# Variants of a nanobody directed at a DUF3828 domain-containing protein

The target was a DUF3828 domain-containing protein.

Target sequence: MKKFILPVILLSFVTSCNSNNSSSSSTENKVENEVKDSVKPSDVNYNVALDFMNNYVDYIMDTIGKINQDEYNKQNELLTQSFKDRYKFVQDSAYKVEPEVGLDFDPIVDGQDFPDKGFKIKSIDKATGLVTLQGIDWQDFEVILKVVNENNKSLVNGSGIINIPTDKQAKR

Starting nanobody, numbered sequentially along the chain: QLQLVESGGGLVQAGGSMRLSCAASGSIFTYAMGWHRQAPGKQRELVAAIVNDRANYDDSVKGRFTISRDNTKNTVYLQMNSLKVEDTAVYYCARWSPLGPGKVYWGQGTQVTVSS

Here is the predicted structure of the unmutated complex.
Amino acid sequence: MKKFILPVILLSFVTSCNSNNSSSSSTENKVENEVKDSVKPSDVNYNVALDFMNNYVDYIMDTIGKINQDEYNKQNELLTQSFKDRYKFVQDSAYKVEPEVGLDFDPIVDGQDFPDKGFKIKSIDKATGLVTLQGIDWQDFEVILKVVNENNKSLVNGSGIINIPTDKQAKR
Amino acid sequence: QLQLVESGGGLVQAGGSMRLSCAASGSIFTYAMGWHRQAPGKQRELVAAIVNDRANYDDSVKGRFTISRDNTKNTVYLQMNSLKVEDTAVYYCARWSPLGPGKVYWGQGTQVTVSS
């Protein structure tokens, strides 16, 4: 069960990933003068990764009447705009290559199957904002999420293959 | 290719019960399985679906219809109780990925006719 690779490798020069530059928090020590706001680096709420993913599992499992994925992402208050944009780009690109199916796996859980009982936190790397989740009943199933602070809110900026560097993605 | 074969349809009086079966030629494990129906002149609509142990129902059938599955027989069932004339339709079994990508497989359909 190797991670699939689209033949669109040529598009890997995606400069659009740079639209992010919200590194606002920034460049360094100036941050410490920015007044002791309500949100400090140590106050990042990494549980938003767990909340997002377990809500996503429920969304997957509720098949009748559910809104489509683009609308679900658009309404989701736990996601950054960068996440939403990257998700749409990845899916649109995949459908250009394979119009009937697009990706043959879900890019958010990074899999063709998923832990239907949901996830728990395995580890948090505060230096990178990467959170490793593992399945409650499927502990070998791991997925990596990225949490960032945007406008004093902890948000999910990446999940699975979305905005997660290839070398940091879960091994399959 | 995966084939889905529905059975169990027929004629039933309003207020009656009927059970539909859908036998798959391959594994249904990990997939969403469901029943769609299409009445004359109407669009096909999903009325019941099951993923693992979670069933979902359209409001028009909730409380009257029960979907279930037997993974060892690769079969999904629809128990229909308290049938109404409005339930008259061709019922199609389907299999798809709950994650969304991939092909939807359809059965040939079975007619359910509810007479008053």

All structures and effects on binding described here were predicted by computation, not measured.

1. The first design, D53F/Y57L, came out behind the starting nanobody in the prediction. Binder Asp53, in CDR2, had formed a salt bridge with target Lys117 while lying close to the like charge of target Asp116, and binder Tyr57 had only grazed target Ile64. The variant could not be placed reliably on the target, so its contacts were unknown. Losing the salt bridge may have cost more than relieving the repulsion gained, but the two changes were not separated. The starting nanobody remained the baseline.

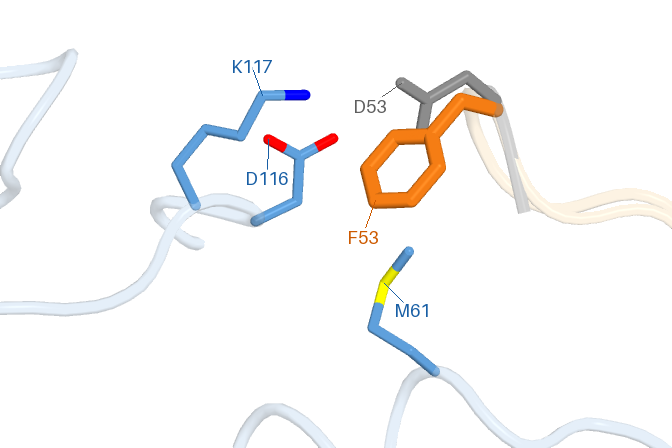
The D53F change near target Met61, Asp116 and Lys117, with the old side chain in gray, the new one in orange and the target's residues in blue. Dashes in these pictures mark polar contacts in a single prediction; the text goes by what most predictions agree on, which may be fewer bonds.

2. With G100L, in CDR3, the modelled interaction became stronger. Binder Gly100 had made no consistent contact with the target, whereas Leu100 rested against target Asp104 and Phe105. A leucine can bury nonpolar surface against an aromatic ring, which glycine has no side chain to do, and this added packing probably accounted for the gain. The change was carried into the baseline.

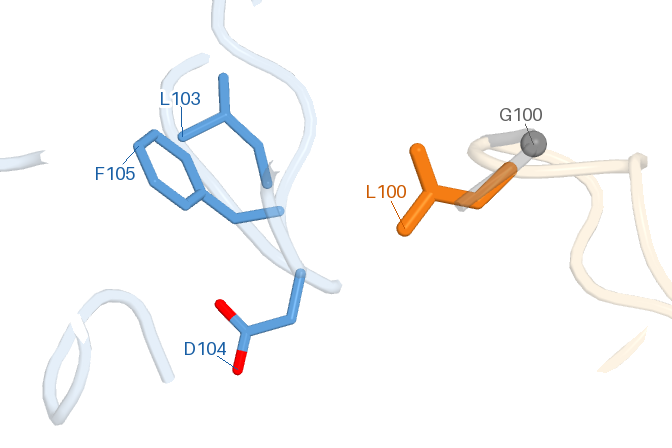
The G100L change, shown with target Leu103, Asp104 and Phe105.

3. The change P98I, also in CDR3, left the design far behind the baseline in the prediction. Binder Pro98 had lain against Ile60, in a helix of the target, and no dependable binding arrangement emerged for the isoleucine variant. Because both side chains are nonpolar, hydrophobicity alone seemed insufficient here. The compact proline ring may have suited the available space, or its restraint on the backbone may have shaped the loop.

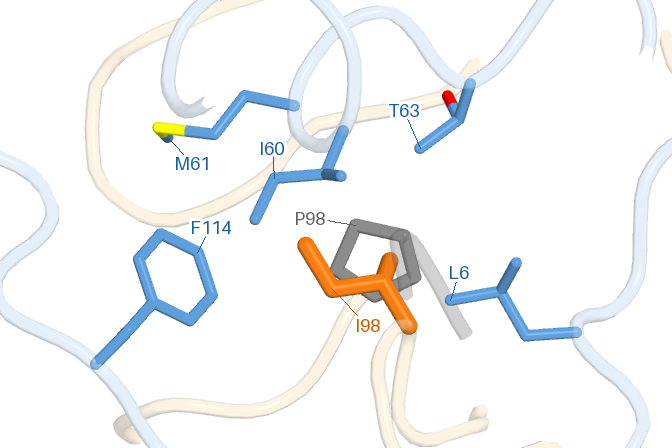
The P98I change among target residues including Ile60, Met61, Thr63 and Phe114.

4. Introducing N56V into CDR2 weakened the modelled interaction greatly. Binder Asn56 had made a hydrogen bond to the backbone of target Thr63 and had sat against target Ile64; with valine, the position of the nanobody was uncertain. Valine is close to asparagine in size, but its branched side chain cannot form hydrogen bonds. The likely cost was therefore the loss of a polar link to this target loop.

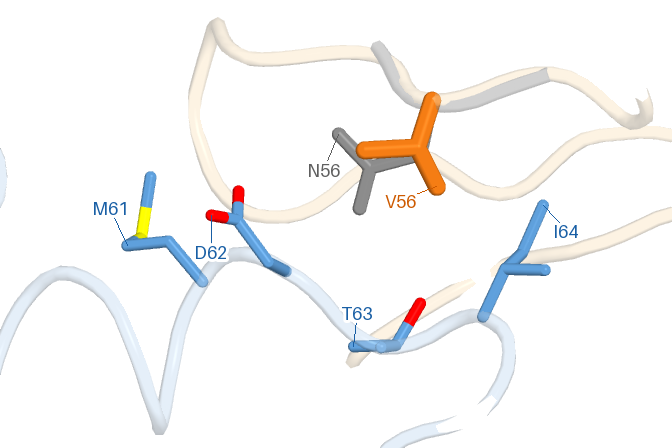
The N56V variant laid onto the earlier design's pose, beside target Met61, Asp62, Thr63 and Ile64.

5. For R54W, the prediction was a much weaker interaction than that of the baseline. Binder Arg54, in CDR2, had formed salt bridges with target Asp58 and Asp62 and had leaned on target Met61. The variant gave no trustworthy model of the complex. Tryptophan could in principle cover a methionine, but it is rigid and uncharged, and presumably could not replace arginine as a partner for the acidic side chains.

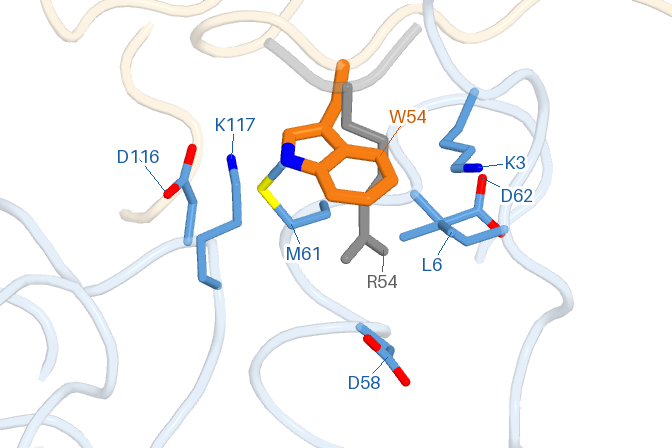
The R54W change, with target residues including Asp58, Met61, Asp62, Asp116 and Lys117.

6. The design W96N/P98F fell far behind in the prediction. In the baseline CDR3, Trp96 had made only glancing contact with target Thr63, while Pro98 had rested on target Ile60. Neither new side chain could be located with confidence at the interface. Removing the proline had already been costly in design 3 and might have sufficed here, although the loss could not be apportioned between the two changes.

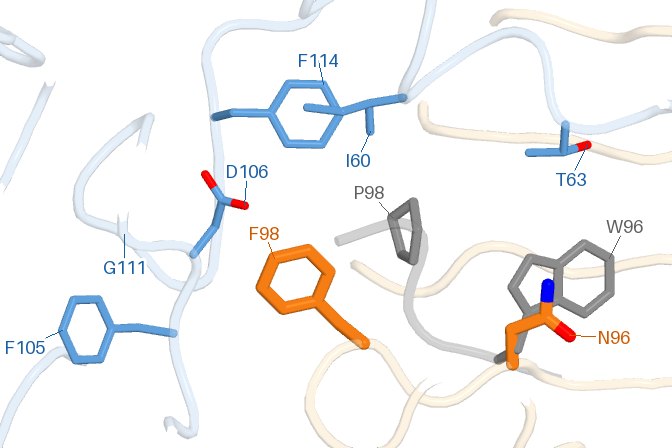
The W96N/P98F variant laid onto the earlier design's pose, with target residues including Ile60, Thr63, Phe105 and Phe114.

7. Another pair of CDR3 changes, W96L/L99N, made the modelled interaction much weaker. In contrast to the light touch of binder Trp96 on target Thr63, binder Leu99 had nestled among target Ile60, Asp106, Gln112, Asp113 and Phe114. How the variant would sit on the target was unresolved. Asparagine would plausibly fit this site poorly, since it offers less nonpolar surface and its amide is costly to bury without partners. The accompanying change at position 96, however, prevented a separate verdict on L99N.

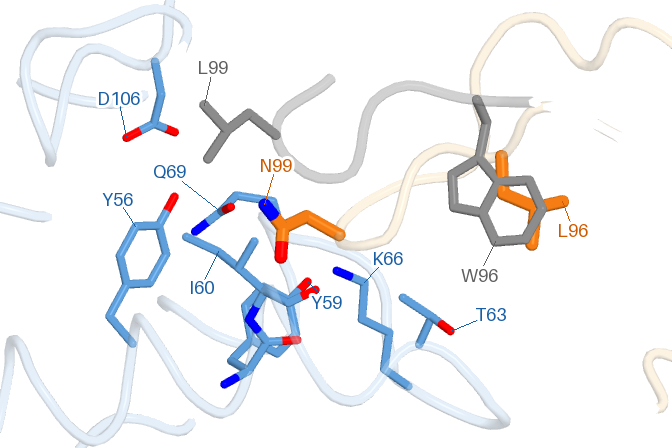
The W96L/L99N variant laid onto the earlier design's pose, with target residues including Tyr59, Ile60, Thr63 and Asp106.

8. The G102M design came out about level with the baseline in the prediction. Binder Gly102, in CDR3, had lacked a persistent contact, and Met102 merely brushed target Tyr95, Glu100 and Val101. A flexible side chain at the rim of an interface may bury too little surface to matter, which would distinguish this change from the firmer packing of G100L. It was not carried forward.

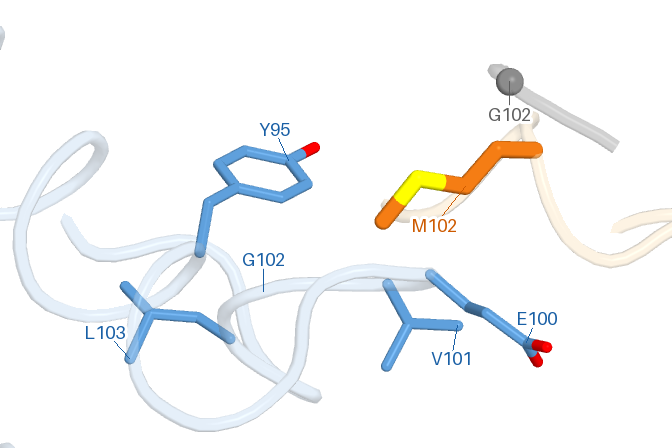
The binder's G102M change, shown with target Tyr95, Glu100, Val101, Gly102 and Leu103.

9. Made on its own, W96S sharply weakened the modelled interaction. Binder Trp96 had only skimmed target Thr63, yet the serine variant had no well-defined placement on the target. So slight a contact did not explain so large a loss. One possibility was that the tryptophan ring supported the conformation of CDR3 from within the nanobody.

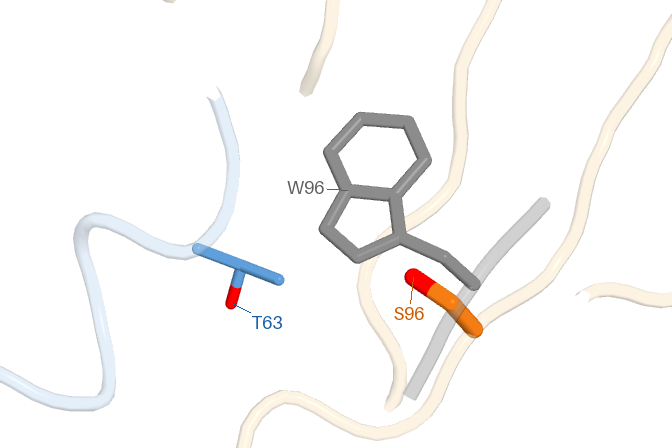
The W96S change beside target Thr63.

10. The prediction put V51E, a change in CDR2, far behind the baseline. Binder Val51 had made a nonpolar contact with target Met61, and the contacts of Glu51 could not be established. A carboxylate would probably be unfavorable there, because it would have to shed water to lie against the methionine. It would also bring negative charge toward a stretch of the target that already carried Asp58 and Asp62.

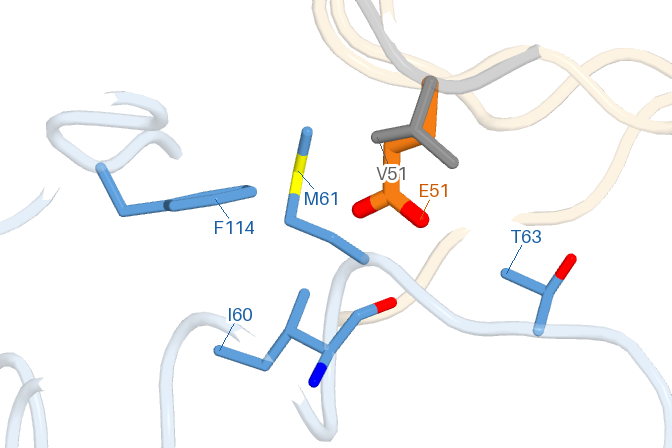
The V51E variant laid onto the earlier design's pose, near target Ile60, Met61, Thr63 and Phe114.

11. With R54K, the modelled interaction was much weaker. The salt bridges from binder Arg54 to target Asp58 and Asp62, and its contact with target Met61, gave way to a complex too uncertain to interpret. Since lysine is also cationic, positive charge alone was apparently not enough. Arginine reaches farther, and its flat guanidinium group donates hydrogen bonds in several directions, which may have allowed it to engage both aspartates at once.

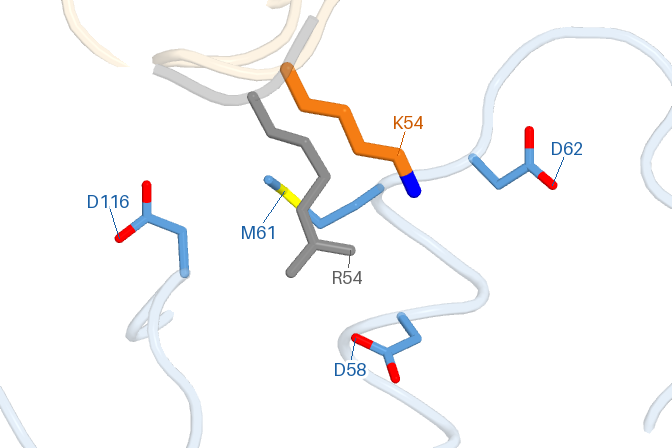
The R54K change, shown with target Asp58, Met61, Asp62 and Asp116.

12. The design N52G/D58Y, with both changes in CDR2, came out ahead in the prediction. Binder Asn52 had lain against target Asp116 and hydrogen-bonded to it, whereas Gly52 scarcely reached that residue. At binder position 58, aspartate and tyrosine alike made only marginal contact with target Ile64. These contacts did not account for the gain, as a hydrogen bond was lost and neither position acquired a new partner. Glycine may have eased the turn of the loop, or removing the aspartate may have reduced repulsion from an acidic target surface, but neither change was tested alone. Both joined G100L in the baseline.

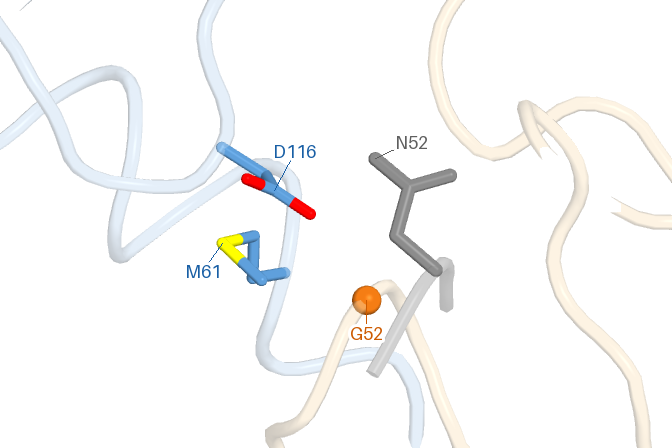
The N52G change near target Met61 and Asp116.

13. Against this new baseline, W96L gave a far weaker modelled interaction. The only target contact of binder Trp96 had again been a faint one with Thr63, and the variant yielded no reliable binding geometry. Leucine, although hydrophobic, thus failed to replace the tryptophan, as serine had, which suggested a structural need for the large aromatic ring. The result also meant that the loss in design 7 need not have come from L99N.

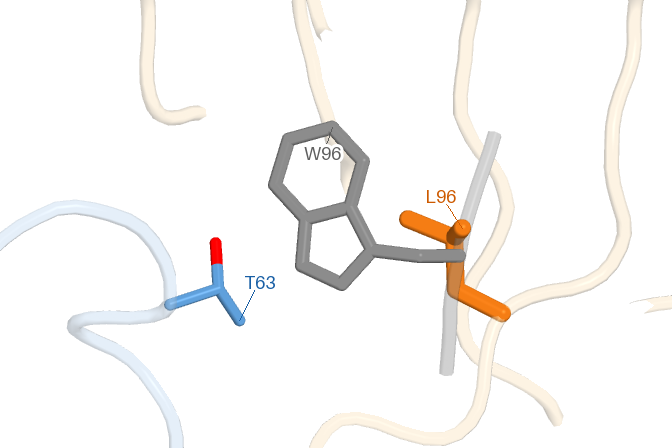
The W96L change beside target Thr63.

14. The CDR3 change S97N strengthened the modelled interaction. Binder Ser97 had held no stable contact with the target, while Asn97 formed a hydrogen bond to the backbone of target Gln112. The longer amide side chain probably spanned a gap that the serine hydroxyl could not, securing the same target loop against which binder Leu99 lay. The change was added to the baseline.

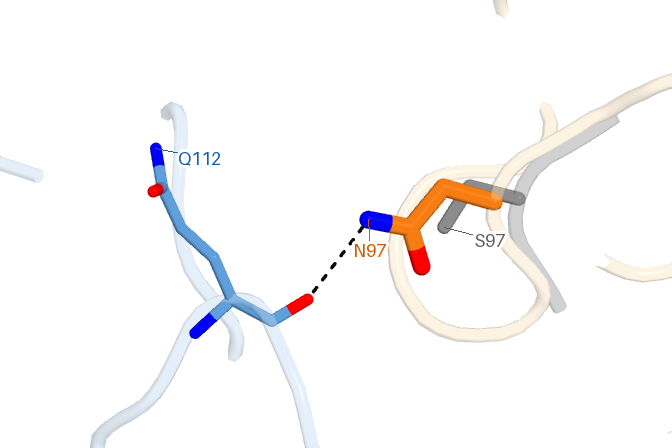
The S97N change, shown with target Gln112.

15. A design carrying R54S trailed the baseline by a wide margin in the prediction. Binder Arg54 had pressed against target Asp58 and Met61 and formed salt bridges with target Asp58 and Asp62; with serine, no credible arrangement of the complex was obtained. Serine has neither the charge nor the length to reproduce those contacts. Taken with the tryptophan and lysine variants, this pointed to a specific preference for arginine.

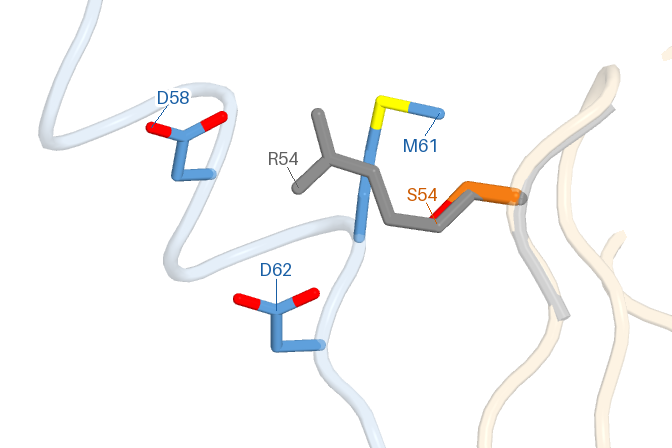
The R54S variant laid onto the earlier design's pose, next to target Asp58, Met61 and Asp62.

16. In CDR1, T30Y left the modelled interaction essentially unchanged. Binder Thr30 had rested against target Asp113, which Tyr30 touched only lightly. The looser contact carried no evident cost, suggesting that this position contributed little with either side chain. The baseline kept Thr30.

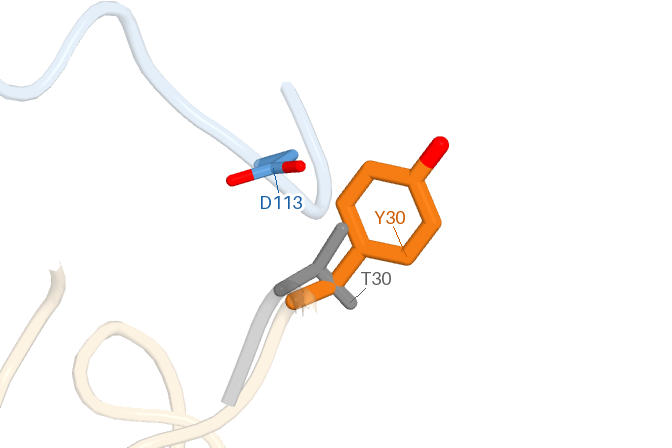
The T30Y change beside target Asp113.

The best design overall was design 14, which carried N52G/D58Y/S97N/G100L. It came out far ahead of the starting nanobody in the prediction, and its interface was modelled with moderate confidence.

Final sequence: QLQLVESGGGLVQAGGSMRLSCAASGSIFTYAMGWHRQAPGKQRELVAAIVGDRANYYDSVKGRFTISRDNTKNTVYLQMNSLKVEDTAVYYCARWNPLLPGKVYWGQGTQVTVSS

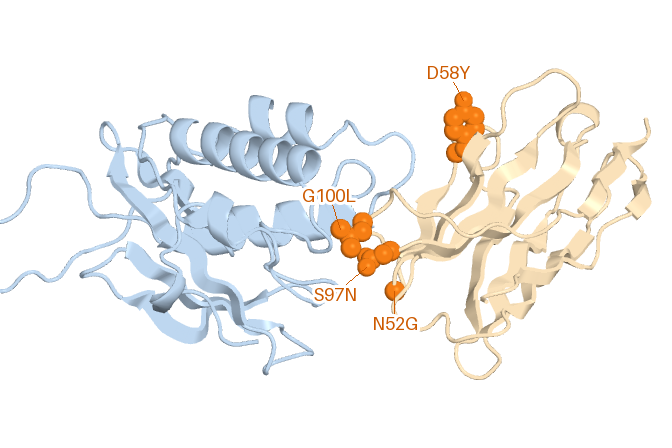
The whole final complex, with the target in pale blue, the binder in pale orange and the side chains that differ from the start as orange spheres.

Taken together, the predictions favored a binder that engaged this target mainly through CDR2 and CDR3. In CDR2, they favored arginine at position 54 to pair with target Asp58 and Asp62, a small nonpolar side chain such as Val51 against target Met61, and a hydrogen-bonding side chain at position 56, where asparagine in the final design bonded to the backbone of target Met61 and Thr63. Binder Asp53 retained its salt bridge with target Lys117, and framework Leu46 lay against target Ile64, although neither contribution was isolated. Binder Gly52 and Tyr58 were favored as a pair, for reasons the contacts left open.

In CDR3, the predictions favored nonpolar packing supported by a hydrogen bond to the target backbone. Binder Pro98 met target Ile60 and Phe114, Leu100 covered target Asp104 and Phe105, and Asn97 reached the backbone of target Gln112. Binder Leu99 occupied the site formed by target Ile60, Asp106, Val109 and Gln112 through Phe114, and its importance was inferred from those contacts rather than from a single change. Trp96 was preferred despite its minimal contact with the target.

The changes that the predictions most clearly disfavored in the binder were replacing Arg54, even with lysine, placing an acidic side chain at position 51, exchanging Asn56 or Pro98 for a branched hydrophobic residue, and shrinking Trp96. Larger side chains that only brushed the target, as at binder positions 30 and 102, brought no predicted benefit.